Biochemist: The target is a carboxymuconolactone decarboxylase family protein from Actinophytocola sp.: MSEGGDTVPRVRPGRLRETGLLPQLVARVLGRRFGLRPLGLFLVLGRHRPLFRAWLLFSSRLLRGTVLTRREVELVILRVATARDCAYELDHHRRLAGRAGITDEELDHLRTGSSAPWAAREKVLLQAVEELHHARDVTDDTWAALRAHFPERAAIEICLLAGHYELLATTITTLRLPLDQPRGRVSRTRQVPRETPPPPP

The starting minibinder is: DDDDDDDDFEEILRIFAEEMAEYLDEVEDADLDDEDLADLEIFAAFIRAVLKNGDGSPALRKIRKPWRKLLRRVLALIRRVRRRRR

This is the structural model for those sequences.
Amino acid sequence: MSEGGDTVPRVRPGRLRETGLLPQLVARVLGRRFGLRPLGLFLVLGRHRPLFRAWLLFSSRLLRGTVLTRREVELVILRVATARDCAYELDHHRRLAGRAGITDEELDHLRTGSSAPWAAREKVLLQAVEELHHARDVTDDTWAALRAHFPERAAIEICLLAGHYELLATTITTLRLPLDQPRGRVSRTRQVPRETPPPPP
Amino acid sequence: DDDDDDDDFEEILRIFAEEMAEYLDEVEDADLDDEDLADLEIFAAFIRAVLKNGDGSPALRKIRKPWRKLLRRVLALIRRVRRRRR
């Protein structure tokens, strides 16, 4: 029920008159990048036009031009999304994981919480995110270990990025955002996308 | 892994240009307001940033002419909205 696919959203995705140009364009561009209809999160948040503009700028800076590498950004996001069991964020960031150098095997380890052959730097990163999720803080030992691997600016990024994706998971769940749908217009050779439920593994 | 980041960004830029052009066609005659002006100013700033930093990639260099055209269209629309507000 909280998975998003079958839910009725509490806030309807906005149309052009309700969101204006910016959320519509961003949702369409990112939707096309992933083979999806326009992204619902953007169309819902875009109903609050001034807040959306500020949020887009902030969230964009958490993802690009960071001290953290693309892989490290995605590890933080995926750790939070798995800890929150947020299907919406998992659906989107699984698509990004491969391009960030995260293997399917590593994704399974993040999901189960099992030990994996993470680099020492990555173990500390994931431990910090885990503690932020459960305790809303990190222990002094974890902080010391984190700072042994990450400069001050990266430590700031880790806190804001992890906290932001906790905020998003709460917002997505509360507003009952359904999963984004595949694009309806595919080539004739791809006219039969996976419209039925995927087969069991 | 810098090549994968560049390819992803280039794909987003290609999609942006296509969607932006379609969107400008759709709203060219629309009655736009102050919130729309704020959005258009963000688009202009983004396009300028891409043009300013485009010298570092062969793909970005070849998009400069179409992106200058996009910028001119956005700026013309901004000027139209500003005149109507007076």

Structural biologist: All the structures and changes in binding here are computed, not measured.

Biochemist: What does Tyr23Phe do in the binder's first helix?

Structural biologist: It is predicted to improve binding, so this mutant becomes the incumbent, the design that further mutations build on and are compared with. Either ring lies against target Leu16, Leu21, Gln24 and Arg28. That leaves the gain unexplained, though a ring without a hydroxyl may suit the leucines better.

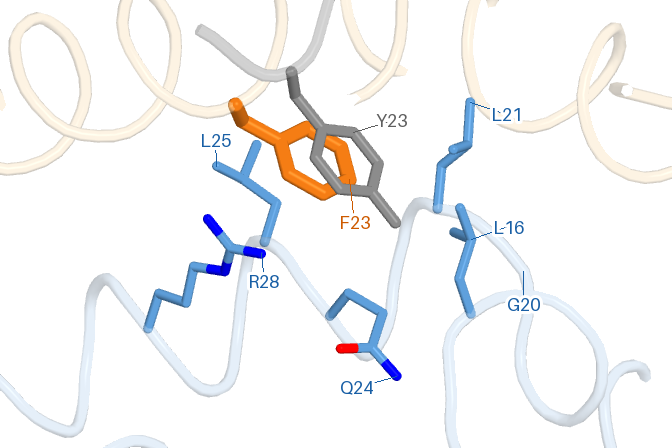
Tyr23Phe, with the old side chain gray, the new one orange, and target residues including Leu16, Leu21, Gln24 and Arg28 blue. In every panel, a dashed line is a polar contact in that particular model; some don't hold up in repeat predictions, and the text doesn't count them.

Biochemist: And Arg14Glu with Glu18Tyr, in the same helix?

Structural biologist: Predicted binding is essentially unchanged, and the incumbent stays. Position 14 stops holding a positive charge near target Arg32, but position 18 trades its salt bridge to that arginine for packing. The effects may cancel.

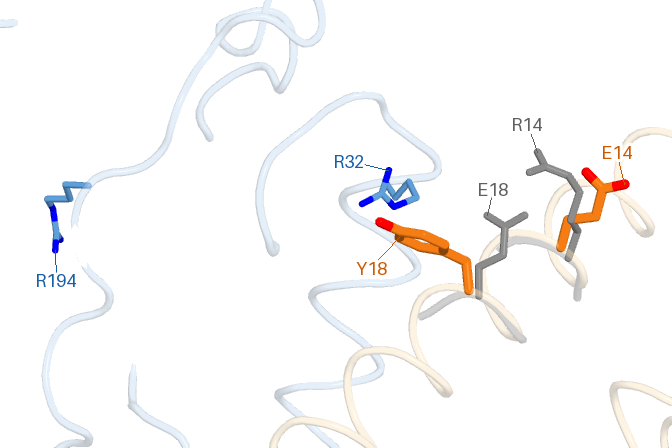
Glu18Tyr and Arg14Glu, with target Arg32 and Arg194.

Biochemist: How about Ile12Asp with Glu19Tyr?

Structural biologist: That mutant is predicted to bind far worse and is dropped. Asp12 forms a salt bridge with target Arg33 in place of the isoleucine's packing, while binder Asp8 loses its own bridge there. Tyr19 gives up the salt bridge to target Arg32 and the contact with Arg28. Either mutation could be responsible.

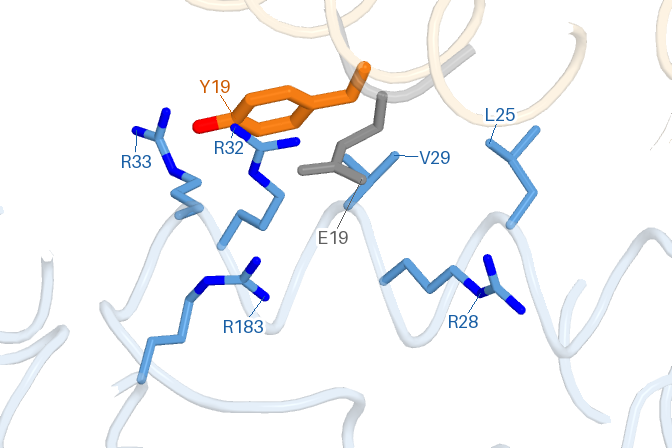
Glu19Tyr among target residues including Arg28, Val29 and Arg32.

Biochemist: What if Phe16Met and Glu19Lys are combined with Phe43Val in the second helix?

Structural biologist: The calculation strongly disfavors them, so none is kept. Met16 loses target Leu25, Val43 no longer reaches target Leu21 or Leu22, and Lys19 puts a positive charge beside target Arg32 where there was a salt bridge. Thinner hydrophobic packing and repulsion plausibly both contribute.

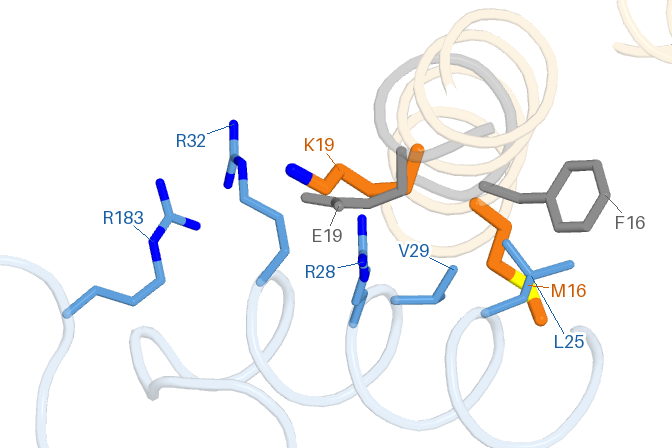
Glu19Lys and Phe16Met, with target Leu25, Val29 and Arg32.

Biochemist: What about Glu19Thr with Glu35Arg, one in each of those helices?

Structural biologist: This pair comes out ahead in the prediction and joins the incumbent. Thr19 still rests against target Arg28 and Val29 and hydrogen-bonds to Arg32, while binder Glu22 takes over the salt bridge. Arg35 sits near target Arg17 and Arg49, which looks electrostatically unhelpful. I suspect the threonine helps, but the pair doesn't isolate it.

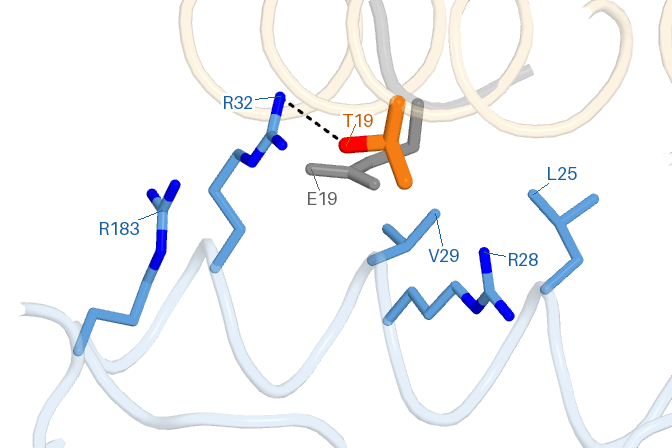
Glu19Thr beside target Arg28, Val29 and Arg32.

Biochemist: And Thr19Ser with Asp39Leu?

Structural biologist: They are expected to reduce affinity sharply, and the incumbent stands. Serine keeps the threonine's contacts. Leu39, in the second helix, touches target Leu21 and Leu22 but forfeits the aspartate's hydrogen bonds to their backbone and its salt bridge to target Arg53. Losing that polar anchor is the likelier cause, although some first-helix contacts with target Leu25 and Arg33 also disappear.

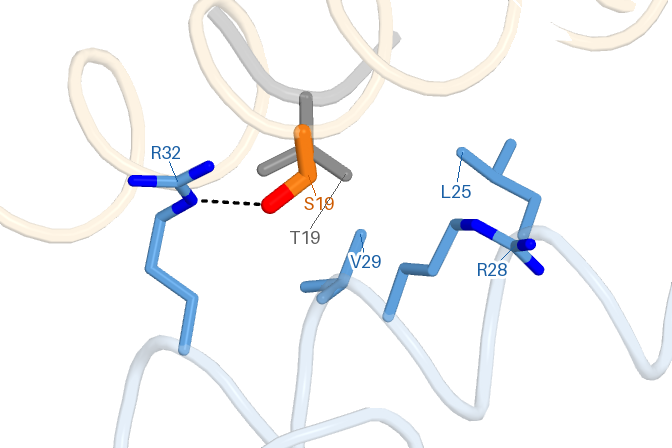
Thr19Ser with target Leu25, Arg28, Val29 and Arg32.

Biochemist: What does Arg35Gln do alone?

Structural biologist: It comes out level in the prediction, so Arg35 stays. Glutamine removes the charge near target Arg17 and Arg49, hydrogen-bonds to Arg49 and adds a backbone hydrogen bond with target Arg53. Apparently, tidier contacts at this position count for little.

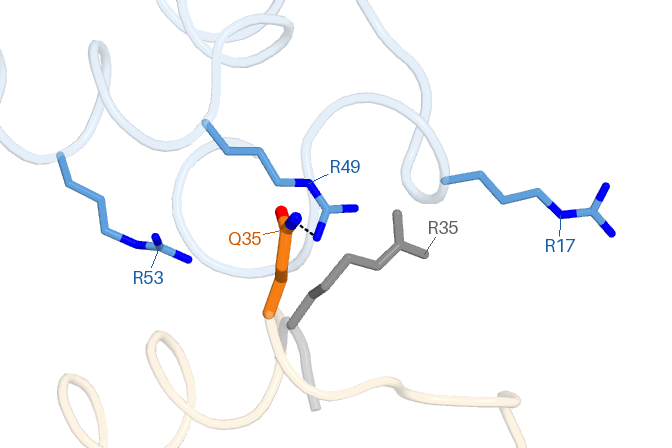
Arg35Gln with target Arg17, Arg49 and Arg53.

Biochemist: How do Asp8Glu, Phe23Leu and Asp55Ala fare together?

Structural biologist: The calculation has no real preference, and the incumbent remains. Glu8, in the first helix, preserves the salt bridges to target Arg33 and Arg70. Leu23 holds target Leu21, Gln24 and Leu25 but lets go of Leu16 and Arg28. Binder position 55 has no lasting contact either way.

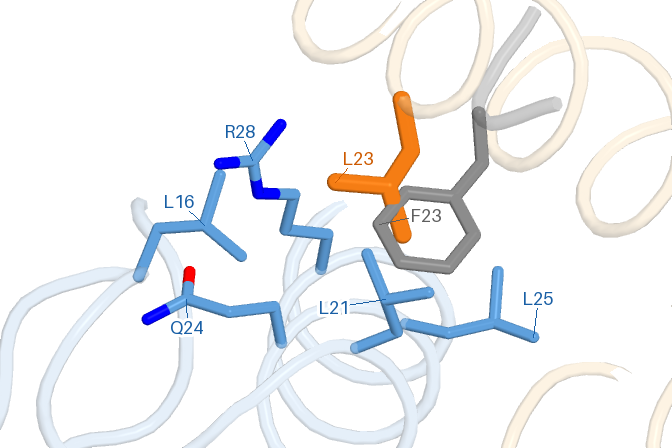
Phe23Leu with target Leu16, Leu21, Gln24, Leu25 and Arg28.

Biochemist: And Ile15Trp with Phe23Ile?

Structural biologist: Expected affinity hardly moves, so neither is adopted. Trp15 lies along target Arg32 and Arg33, just as isoleucine does. Ile23 retains the phenylalanine's partners except target Leu16, which binder Glu26 and Val27 now cover. Position 23 seems to tolerate aliphatic side chains, at least in these combinations.

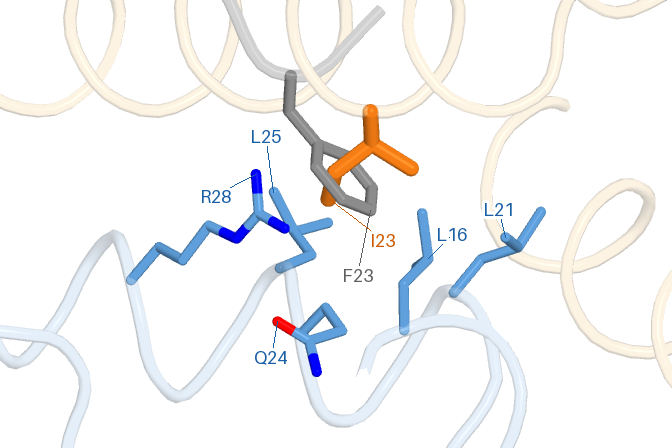
Phe23Ile with target Leu16, Leu21, Gln24, Leu25 and Arg28.

Biochemist: What about Glu11Asp in the first helix and Asp33Glu in the following loop?

Structural biologist: The mutant is predicted to bind much like the incumbent and is set aside. Binder Glu11 only grazes target Arg33 and Arg99, as binder Asp33 does target Arg17. Neither replacement makes a persistent contact, so there is probably little at stake.

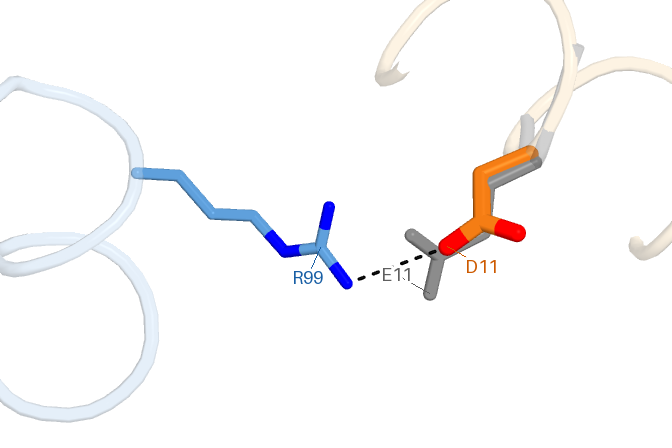
Glu11Asp and target Arg99, with the old binder superimposed on the new pose.

Biochemist: What comes of Asp7Glu, Arg35Asn and Leu40Phe?

Structural biologist: Together they are predicted to impair binding, and are discarded. Position 7 stays off the target, Asn35 contacts target Arg49, and Phe40 meets target Leu21 as the leucine does. Binder Phe23, however, loses target Leu16. The larger ring might disturb the packing, but the contacts don't settle the cause.

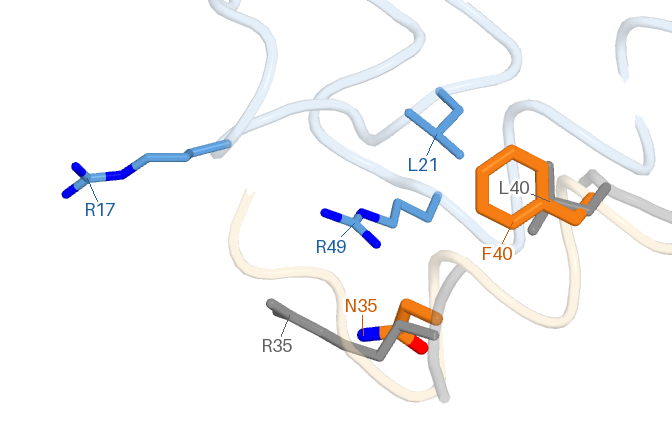
Arg35Asn and Leu40Phe with target Arg17, Leu21 and Arg49.

Biochemist: And Glu18Asp, Ala30Glu and Arg35Glu?

Structural biologist: The prediction is a near tie, leaving the incumbent in place. Position 18 still just brushes target Arg32, and Glu30 in the loop leans more fully on target Leu16. Glu35 removes the apparent repulsion and contacts target Arg49 and Arg53. Restoring this glutamate without evident cost suggests that Thr19 supplies the earlier gain.

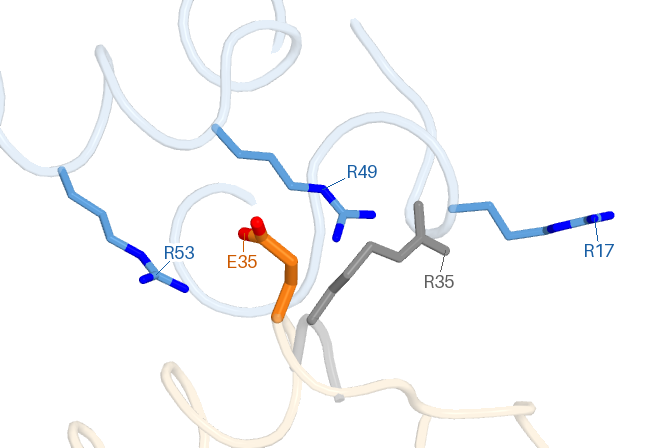
Arg35Glu with target Arg17, Arg49 and Arg53.

Biochemist: What does Asp7Phe do, near the binder's N-terminus?

Structural biologist: It makes no appreciable difference to predicted binding and isn't retained. Neither side chain engages the target consistently, which probably explains why such different chemistry matters so little.

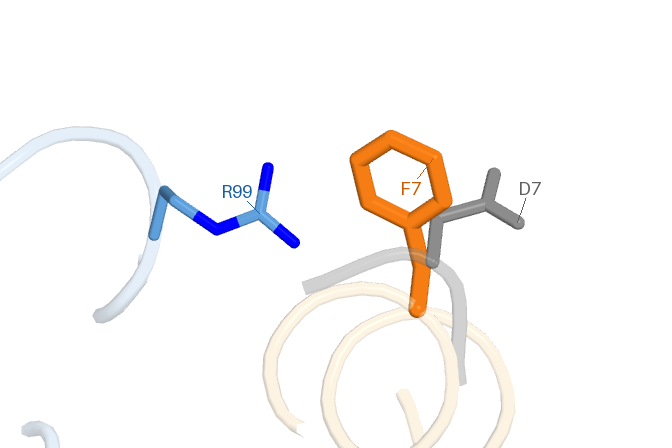
Asp7Phe with target Arg99.

Biochemist: How about Asp8Glu, Ala38Ile and Lys65Arg?

Structural biologist: This mutant is favored by the calculation and becomes the incumbent. Glu8 keeps the salt bridges to target Arg33 and Arg70 and, being longer, also reaches Arg99. Ile38 settles against target Arg53, which alanine scarcely reaches. Position 65, in the third helix, makes no regular contact. Glu8 and Ile38 are both plausible contributors, though Asp8Glu brings no net gain in its other combination.

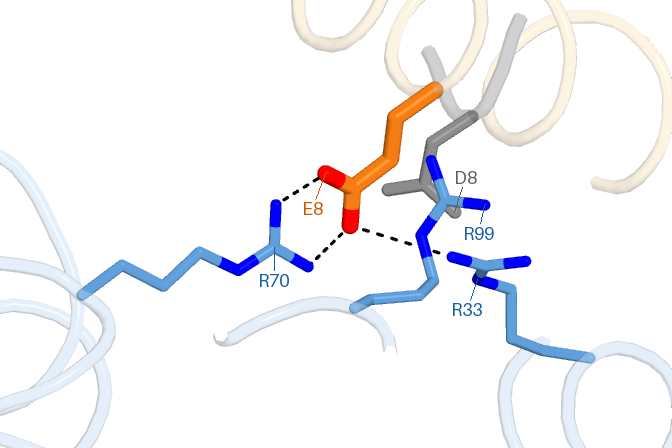
Asp8Glu with target Arg33, Arg70 and Arg99.

Biochemist: And Glu26Gln with Phe43Trp?

Structural biologist: They come out behind in the prediction, so the incumbent holds. Neutral Gln26 loses the salt bridge to target Arg28. Trp43 contacts target Leu21, Leu22 and Leu25, as phenylalanine does. The lost charge pairing is the visible cost, but the bulkier ring may also fit less well.

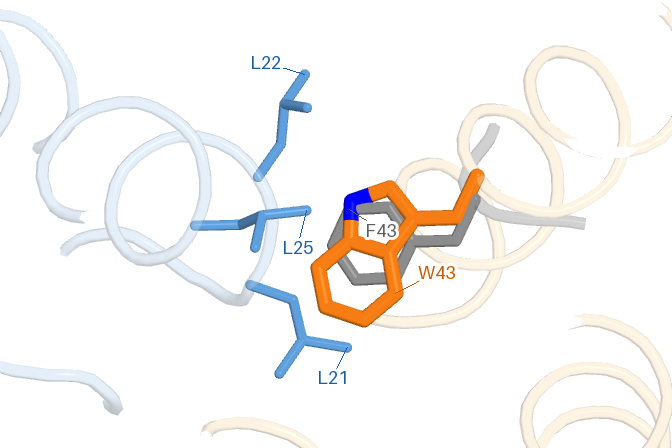
Phe43Trp with target Leu21, Leu22 and Leu25.

Biochemist: Which design is best overall?

Structural biologist: The one carrying Asp8Glu, Glu19Thr, Tyr23Phe, Glu35Arg, Ala38Ile and Lys65Arg. It is predicted to bind far better than the starting design, and its interface is modelled with confidence. Its sequence is: DDDDDDDEFEEILRIFAETMAEFLDEVEDADLDDRDLIDLEIFAAFIRAVLKNGDGSPALRKIRRPWRKLLRRVLALIRRVRRRRR

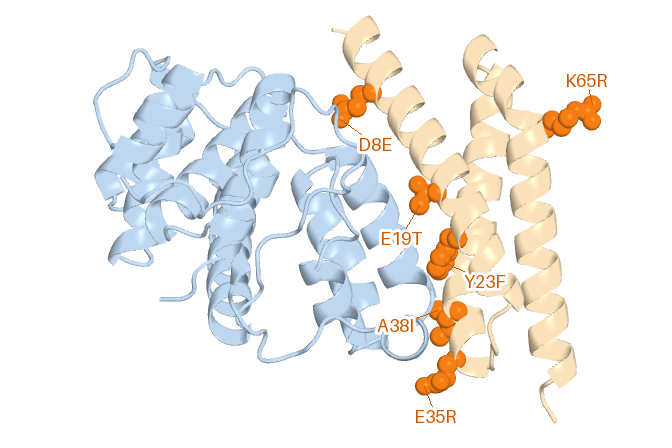
The final complex, with the target pale blue, the binder pale orange and side chains that differ from the start as orange spheres.

Biochemist: So what does this target want from a binder?

Structural biologist: The predictions favor two helices that cover a leucine patch and meet the surrounding arginines with acids. Binder Phe16, Met20, Phe23, Leu40 and Phe43 together cover target Leu16, Leu21, Leu22 and Leu25. At position 23, phenylalanine is preferred to tyrosine, the only gain traced to a single mutation, and leucine or isoleucine appears acceptable.

Around that patch, binder Glu8 pairs with target Arg33, Arg70 and Arg99, Glu22 with target Arg32, and Glu26 with target Arg28. Binder Asp39 links target Arg53 with the backbone of Leu21 and Leu22. Threonine at 19 and isoleucine at 38 belong to favored combinations, while positions 7 and 35 look permissive.

The calculation disfavors mutants that remove the acid at 26 or 39, put tyrosine or lysine at 19, shrink Phe16 and Phe43, or enlarge Leu40 or Phe43. Each of those mutations comes with others, so they are best avoided as suspects in a predicted loss, with their individual effects still uncertain.